# Antibody replacements against UPF0235 protein EUA63_04490

Target, UPF0235 protein EUA63_04490 from Candidatus Saccharibacteria: MKISVHLKPNSRHREEVVVGDDGVLTVYIKAPAIEGRANAAAVKLLAKHFGVAPSKVKLVRGTSSKYKLFDIDRSD

Starting antibody Fv, numbered sequentially along its heavy (H:) and light (L:) chains: VH: QVQLVQSGAEVKKPGASVKVSCKASGYTEDYAIFHWVRQAPGQGLEWMGRIIEYSGDTKYAPRLQDRVTMTRDTSTSTVYMELSSLRSEDTAVYYCARVEFLMNLYWGQGTTVTVSS VL: DVVMTQSPLSLPVTLGQPASISCKSSQSVESYDGTNKLNWFQQRPGQSPRRLIYEASTRASGVPDRFSGSGSGTDFTLKISRVEAEDVGVYYCMQTLQSPRTFGQGTRLEIK

This is the structural model for those sequences.
């Protein structure tokens, strides 16, 4: 399952996943947008949101973009 | 290519209801938000509301919230908009729109609803 | 509701000449992260709308570079650098910062 995510690093907001009105999941993280730290934090939050192990969450596209495409493996 | 196909044109009397369907295919994103937008003849665009495909959660424009209901069927990638207590001012083309990856926005072909006495 | 006001409402343009459309919002449409939640749409005669610009200045996929958007806060502009015959239609701005999403009243572009 592939989903679009709007990643918001360096956030004053509590870390959470929020469904935005623009059709994009918004992921607030406190970590800075450096060397995959933001991406790794997003994987953890998305895994919790979808109730899967972190290894089931893969970044597909947008490693240097605020708009990311993740693949969530929800198969048993 | 993402395609959105809407149900056919409808003619209704005042006081009736109408239910318009919008079926998505060719998409790359399983969780999307669908918007409904209408356009009265010779008029501008009016946002009616949106439904979140994953959860079924809805948000409606306040001026329509007591008459509009949006639902979805995730097994068929279809969303529905139902407008009740129809009035002549509800005569419009009704569009669905689906937000895809990288802010790409895809539109259905539109469904003409005519409300006449 | 955030009121979006466009000017002009009717815009006759000579082929190959530039066109400019103004959109003003009744309150700021800038998100706390500095992103302006302002879109531009084109609706050709008899067609569904098409998004040209999002976030005030970012062109949507497949939109020719003769279309550009600018502005911030409450004042926004759509520019077409050289109008072509296929650009005939109605142009709408729309804000997505606050619910309900609201459109401007539209600007009808035509070739004179």
């Amino acid at each position: 399952m592939k989903i679009s995510v709007h990643l918001k690093p360096n956030s004053r907001h509590r870390e959470e996943v929020v469904v935005g009105d623009d059709g994009v999941l918004t992921v607030y993280i406190k970590a800075p947008a450096i060397e995959g730290r933001a991406n790794a934090a997003a994987v953890k939050l998305l895994a919790k949101h979808f109730g899967v192990a972190p290894s089931k969450v893969k970044l597909v596209r947008g490693t240097s973009s605020k708009y990311k495409l993740f693949d969530i493996d929800r198969s048993d | 290519q993402v395609q959105l196909v809407q149900s056919g044109a409808e003619v209704k009397k005042p006081g009736a209801s109408v239910k318009v369907s919008c079926k998505a295919s060719g998409y790359t994103e399983d969780y999307a938000i669908f918007h409904w937008v209408r356009q009265a003849p010779g008029q501008g665009l009016e946002w009616m509301g949106r439904i979140i495909e994953y959860s079924g959660d809805t948000k409606y424009a306040p001026r329509l919230q007591d008459r509009v209901t949006m639902t979805r069927d995730t097994s068929t990638s279809t969303v529905y908009m139902e407008l009740s207590s129809l009035r002549s001012e509800d005569t419009a083309v009704y569009y669905c729109a689906r937000v895809e990856f990288l802010m790409n926005l895809y539109w259905g072909q539109g469904t003409t609803v005519t409300v006449s006495s | 509701d955030v009121v979006m006001t466009q000017s002009p409402l009717s815009l006759p343009v000579t082929l190959g000449q530039p066109a400019s459309i103004s959109c003003k919002s009744s309150q700021s449409v800038e998100s706390y992260d500095g992103t302006n939640k302002l879109n531009w749409f084109q609706q050709r005669p008899g067609q569904s709308p098409r998004r040209l610009i999002y976030e005030a200045s970012t062109r949507a996929s497949g939109v020719p570079d003769r279309f550009s958007g600018s502005g911030s806060g409450t004042d926004f502009t759509l520019k077409i650098s050289r109008v072509e015959a296929e650009d005939v239609g109605v142009y709408y701005c729309m804000q997505t910062l606050q619910s309900p999403r609201t459109f401007g009243q539209g600007t009808r572009l035509e070739i004179k």

All structures were predicted, and every binding outcome was computed from them rather than measured.

## L:Thr58 to Asn and L:Ser99 to Thr

These replacements in CDR-L2 and CDR-L3 left predicted binding about the same, and the starting design remained the parent sequence. Position L:58 made no steady target contact with either side chain, while the added methyl group at L:99 came with only a glancing approach to target Asp21.

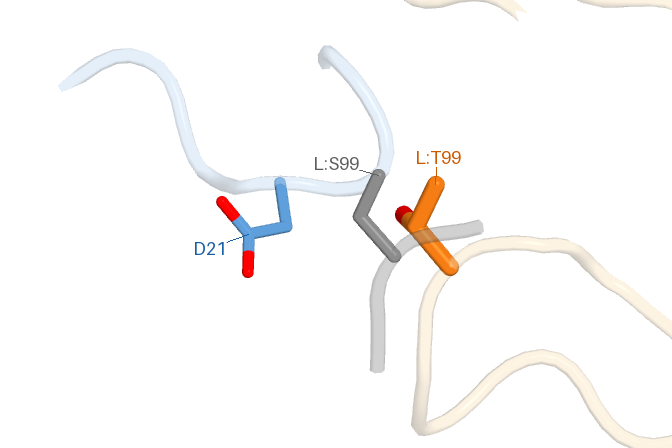
L:Ser99 to Thr beside target Asp21, with the old side chain gray, the new one orange and the target blue. Throughout, dashed lines are the polar contacts of just the one model drawn; the text counts only contacts that most of the models share.

## H:Val99 to Leu and H:Phe101 to Tyr

This CDR-H3 mutant underperformed in silico and could not be placed confidently on the target. H:Phe101 had packed against target Arg61, Lys68 and Leu69, whereas H:Val99 had no steady partner. An added hydroxyl or a bulkier neighbor may have disturbed that packing.

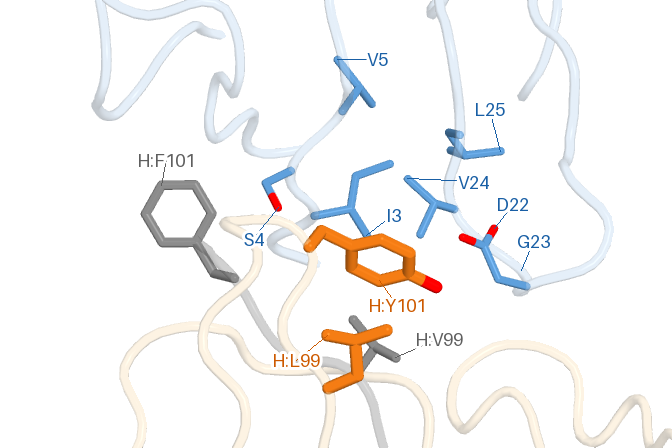
H:Val99 to Leu and H:Phe101 to Tyr, with target Ile3 through Val5 and Asp22 through Leu25.

## H:Lys59 to Ala and L:Ser99 to Glu

The calculation rated this CDR-H2 and CDR-L3 pair level with the parent sequence, which was retained. Alanine gave up a salt bridge to target Asp21, and the glutamate found no lasting partner. New contacts from H:Met103 to target Val24 and from L:Tyr32 to target His13 may have offset the loss.

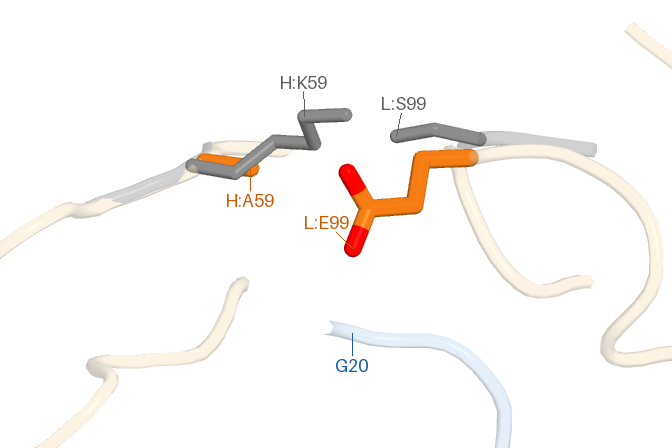
H:Lys59 to Ala and L:Ser99 to Glu near target Gly20, with the old binder laid onto the new pose.

## H:Glu29 to Asp and H:Tyr31 to Asp

Placing these aspartates in CDR-H1 was predicted to weaken binding, and no reliable pose emerged. H:Glu29 had lain against target Ile3 and Ser4, hydrogen bonding to the latter's backbone, while H:Tyr31 covered target Met1 and Ile3. Short, charged side chains probably offered too little reach and nonpolar surface for this strand.

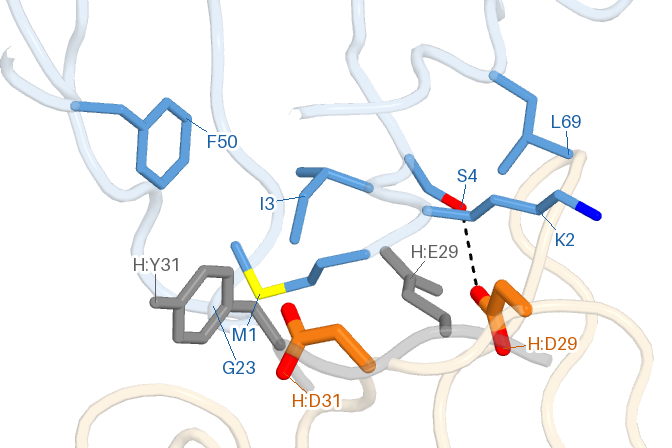
H:Glu29 to Asp and H:Tyr31 to Asp, with target Met1 through Ser4, Phe50 and Leu69.

## H:Val99 to Lys and H:Phe101 to Ile

With these CDR-H3 replacements, the mutant came out behind in the prediction, its placement uncertain. Isoleucine removed the flat ring that had rested on target Arg61, Lys68 and Leu69, and lysine put a charge where valine had been. Either could have been responsible.

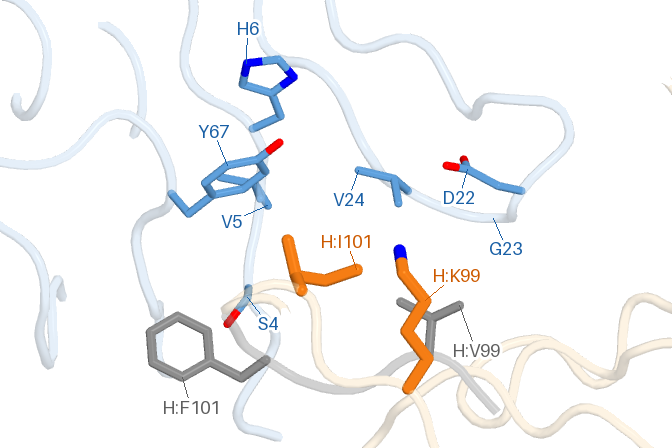
H:Val99 to Lys and H:Phe101 to Ile, with target Ser4 through His6, Asp22 through Val24, and Tyr67.

## L:Ser31 to Asp and L:Glu55 to Leu

This combination in CDR-L1 and CDR-L2 was disfavored by the calculation, which found no dependable arrangement of the complex. L:Ser31 had lacked a steady contact, but L:Glu55 had formed a salt bridge with target Lys66 and a hydrogen bond with target Tyr67. Leucine can form neither, a plausible cost beside these polar groups.

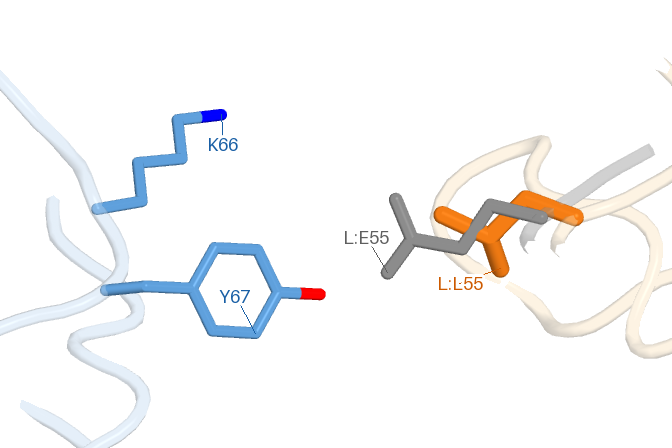
L:Glu55 to Leu beside target Lys66 and Tyr67.

## H:Ile52 to Leu and L:Ser31 to Gly

Predicted binding weakened with this CDR-H2 and CDR-L1 pair, and the pose became uncertain. H:Ile52 had packed against target Val19, while L:Ser31 had no regular partner. Shifting the side-chain branch may have spoiled a close fit, or glycine may have loosened its loop.

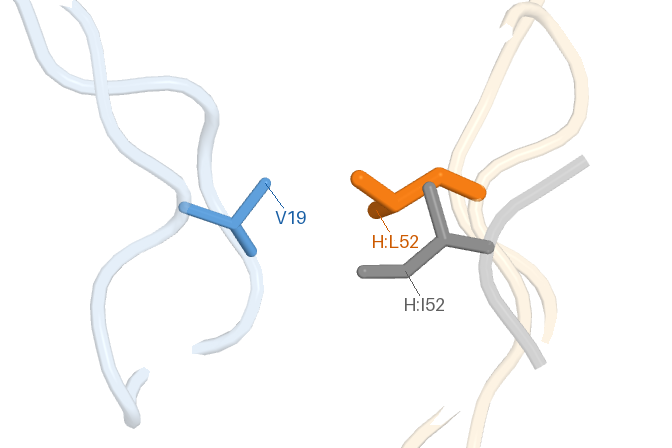
H:Ile52 to Leu beside target Val19.

## H:Tyr31 to Trp and L:Asp33 to Ile

The mutant bearing these CDR-H1 and CDR-L1 replacements underperformed in silico and yielded no trustworthy pose. Tryptophan may have been too large for the place tyrosine held against target Met1 and Ile3. Isoleucine also removed a negative charge that had just reached target Lys8.

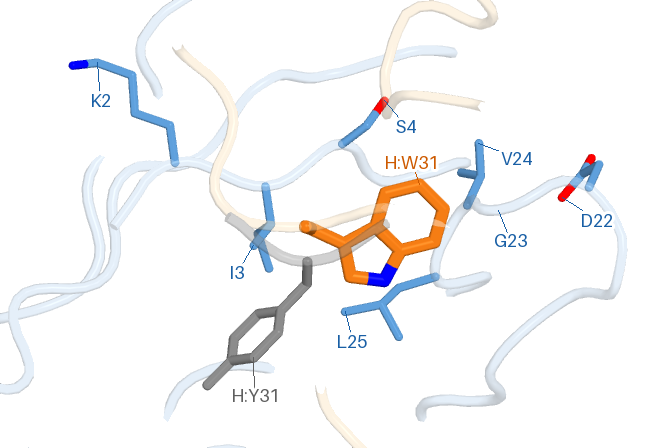
H:Tyr31 to Trp, laid onto the earlier design's pose, with target Lys2 through Ser4 and Asp22 through Leu25.

## L:Ser31 to Asp and L:Arg101 to Leu

Together, these replacements in CDR-L1 and CDR-L3 were predicted to strengthen binding greatly, and the mutant became the parent sequence. L:Asp31 formed a salt bridge with target Lys8 where serine had made no steady contact. L:Leu101 packed against target Asp22, which arginine had only grazed.

The heavy chain also engaged that target loop: H:His35 met Asp22, and H:Arg50 hydrogen bonded to the backbone of Gly20 and Asp21, although H:Phe101 lost contact with target Lys68. The smaller leucine may have let the loop settle while the aspartate supplied charge complementarity, but neither replacement was tested alone.

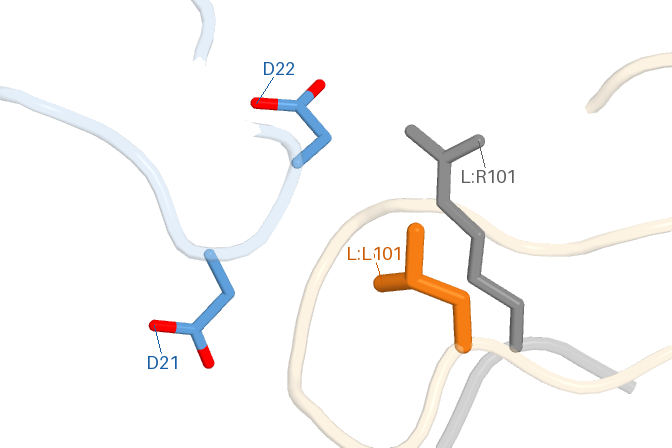
L:Arg101 to Leu beside target Asp21 and Asp22.

## L:Thr35 to Glu and L:Glu55 to Tyr

This CDR-L1 and CDR-L2 mutant roughly tied with the parent sequence in the prediction and was not adopted. L:Glu35 formed a salt bridge with target Lys8, which threonine had scarcely reached. L:Tyr55 surrendered the bridge to target Lys66 but stayed against Tyr67 and hydrogen bonded to His6, so gains and losses may have balanced.

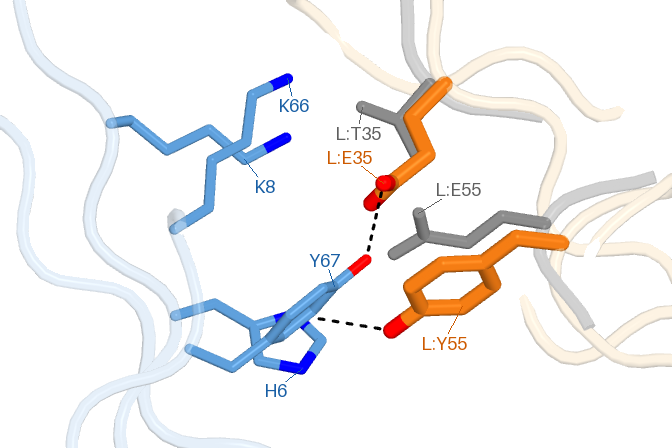
L:Thr35 to Glu and L:Glu55 to Tyr, with target His6, Lys8, Lys66 and Tyr67.

## H:Asp30 to Arg and H:Tyr31 to Phe

Computed binding hardly moved with these CDR-H1 replacements, so the parent sequence stood. Arginine lost the aspartate's packing on target Met1 and its hydrogen bonds to the Lys2 backbone, while phenylalanine preserved the ring contact with Met1. Elsewhere, H:Phe101 regained target Lys68 and L:Asp33 lost its bridge to target Lys8. The tyrosine hydroxyl appeared dispensable here.

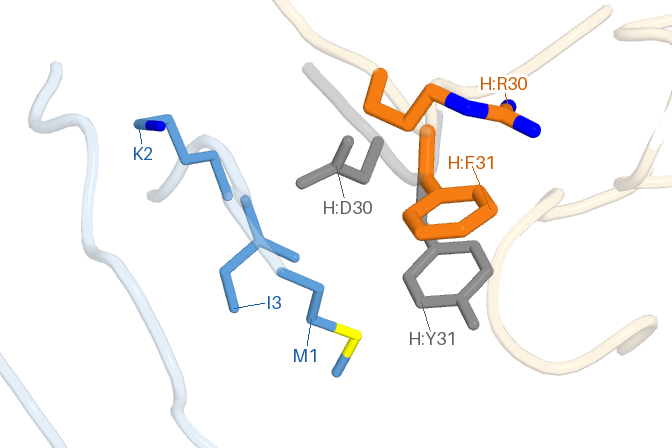
H:Asp30 to Arg and H:Tyr31 to Phe, with target Met1, Lys2 and Ile3.

## H:Asp30 to Lys and H:Tyr54 to Ile

The calculation disfavored this pairing in CDR-H1 and CDR-H2. H:Lys30 kept the main-chain pairing with target Lys2 but lacked the aspartate's side-chain hydrogen bond. H:Ile54 still touched target Met1 but no longer reached Phe50. Since arginine had been tolerated at H:30, the lost aromatic contact seemed the likelier cause, although light-chain contacts also shifted.

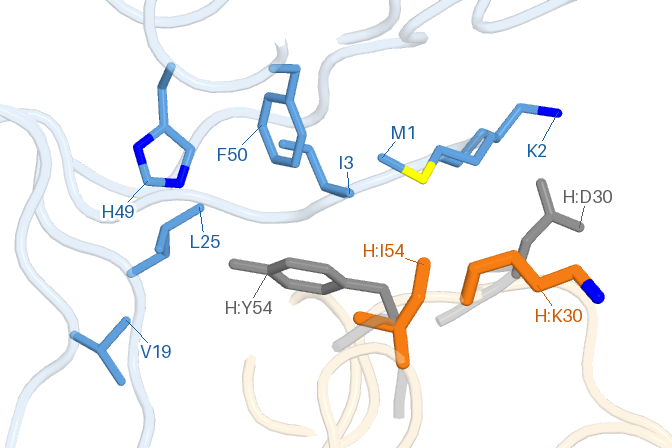
H:Asp30 to Lys and H:Tyr54 to Ile, with target residues including Met1, Lys2 and Phe50.

## L:Thr96 to His and L:Ser99 to His

Introducing these histidines into CDR-L3 put the mutant behind in the prediction. L:His96 packed against and hydrogen bonded to target Asp22, which threonine had only brushed, and L:His99 preserved the contacts with target Asp21. The heavy chain gained contacts with target Arg74 and Ser4. None of this explained the decline.

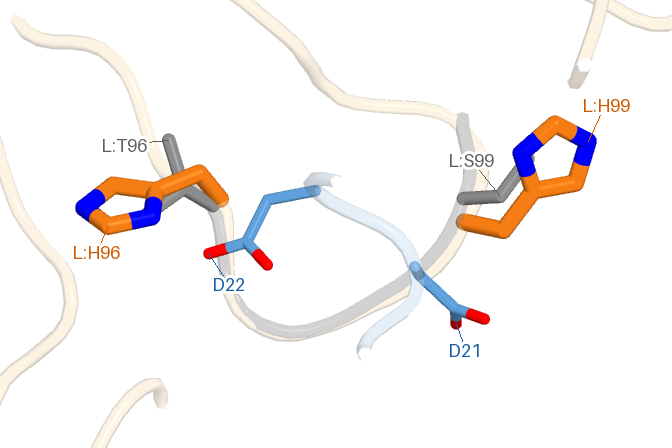
L:Thr96 to His and L:Ser99 to His beside target Asp21 and Asp22.

## H:Lys59 to Asp and L:Lys37 to Glu

These charge reversals in CDR-H2 and CDR-L1 were about neutral in silico and were not carried forward. The lysines' salt bridges to target Asp21 and Asp22 disappeared, as did the bonds from H:Arg50 to that loop's backbone. L:Glu37 paired with target Lys8 instead, perhaps compensating, although it lay near the like charge of target Asp22.

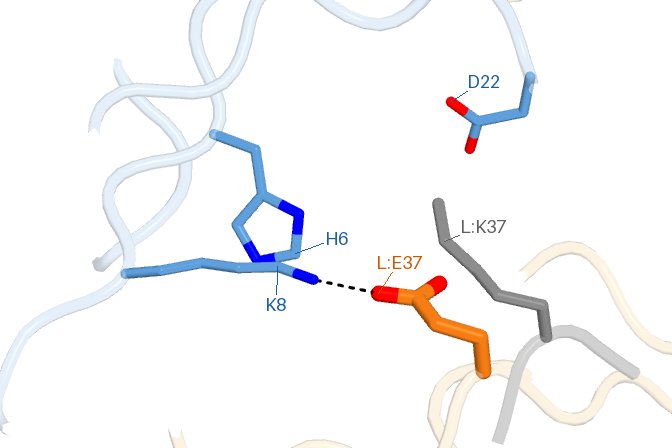
L:Lys37 to Glu, with target His6, Lys8 and Asp22.

## H:Lys59 to Asn and L:Thr35 to Asp

This mutant, altered in CDR-H2 and CDR-L1, came out ahead in the prediction and became the parent sequence. L:Asp35 bridged target Lys8 and Lys66, where threonine had made only marginal contact with His6 and Lys8. H:Asn59 exchanged a salt bridge to target Asp21 for a hydrogen bond to its backbone. H:Tyr54 also reached target Arg74, while L:Lys37 lost its bridge to target Asp22. A carboxylate between the lysines plausibly helped, though its contribution was not isolated.

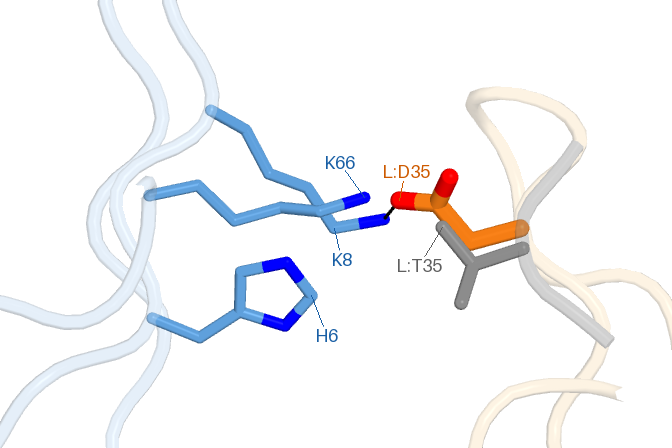
L:Thr35 to Asp, with target His6, Lys8 and Lys66.

## H:Val99 to Asn and H:Leu102 to Pro

The mutant with these CDR-H3 replacements outperformed the parent sequence in silico and took its place. H:Asn99 gained a faint contact with target Ser4, while H:Pro102 lost leucine's faint contacts with target Ser65 and Tyr67. Such small differences did not explain the gain; proline may have restrained the loop in a useful shape.

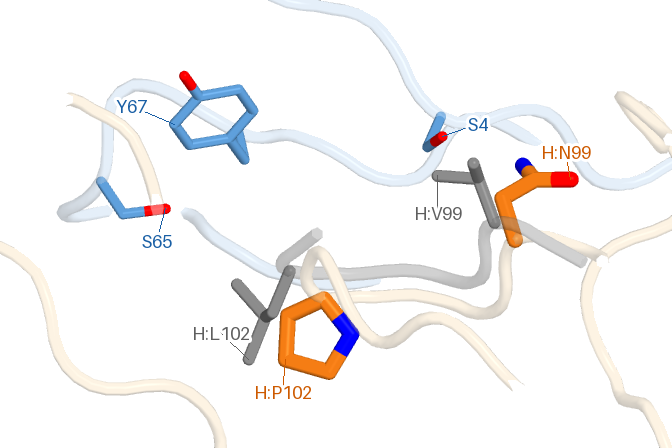
H:Val99 to Asn and H:Leu102 to Pro, with target Ser4, Ser65 and Tyr67.

## H:Asn59 to Lys and L:Asp31 to Lys

Lysines at these CDR-H2 and CDR-L1 positions left predicted binding essentially unchanged, and the parent sequence was kept. H:Lys59 restored the salt bridge to target Asp21. L:Lys31 traded the bridge to target Lys8 for a hydrogen bond to Thr26, and L:Asp33 shifted from target Ser11 to Tyr28. The remaining CDR-L1 aspartates may have cushioned the charge reversal.

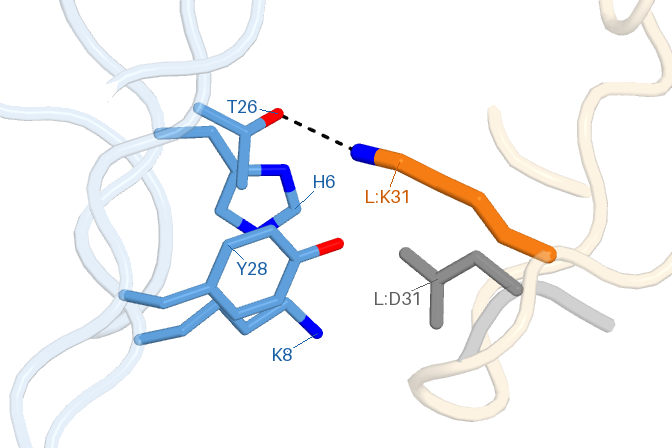
L:Asp31 to Lys, with target His6, Lys8, Thr26 and Tyr28.

## The resulting design and the target's preferences

The best design came out far ahead of the start in the prediction. It carried H:Lys59 to Asn, H:Val99 to Asn, H:Leu102 to Pro, L:Ser31 to Asp, L:Thr35 to Asp and L:Arg101 to Leu.

Final sequence: VH: QVQLVQSGAEVKKPGASVKVSCKASGYTEDYAIFHWVRQAPGQGLEWMGRIIEYSGDTNYAPRLQDRVTMTRDTSTSTVYMELSSLRSEDTAVYYCARNEFPMNLYWGQGTTVTVSS VL: DVVMTQSPLSLPVTLGQPASISCKSSQSVEDYDGDNKLNWFQQRPGQSPRRLIYEASTRASGVPDRFSGSGSGTDFTLKISRVEAEDVGVYYCMQTLQSPLTFGQGTRLEIK

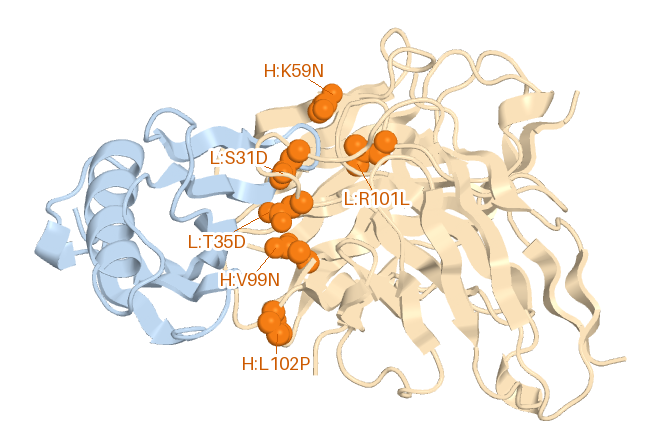
The whole final complex, with the target pale blue, the binder pale orange and side chains that differ from the start as orange spheres.

The predictions favored acidic side chains facing target Lys8 and Lys66, supplied by L:Asp31, L:Asp33, L:Asp35 and L:Glu55, although not every charge was indispensable. Around target Gly20 through Gly23, they favored hydrogen bonds to the backbone from H:Arg50 and H:Asn59, with packing from H:His35, H:Ile52 and L:Leu101. Despite that segment's acidity, positive charge was unnecessary at H:59 and L:101.

Aromatic rings carried much of the remaining modelled interface: H:Tyr31 against target Ile3 and Leu25, H:Tyr54 against Met1, Phe50 and Arg74, and H:Phe101 against Arg61 and Tyr67 through Leu69. H:Glu29 and H:Asp30 hydrogen bonded to the target's first strand, and the pair H:Asn99 and H:Pro102 was favored despite little direct contact.

Because replacements came in pairs, individual cautions remained inferences. The predictions argued against removing those rings, enlarging them at H:31 or H:101, placing leucine at H:52 or L:55, and introducing histidines together at L:96 and L:99.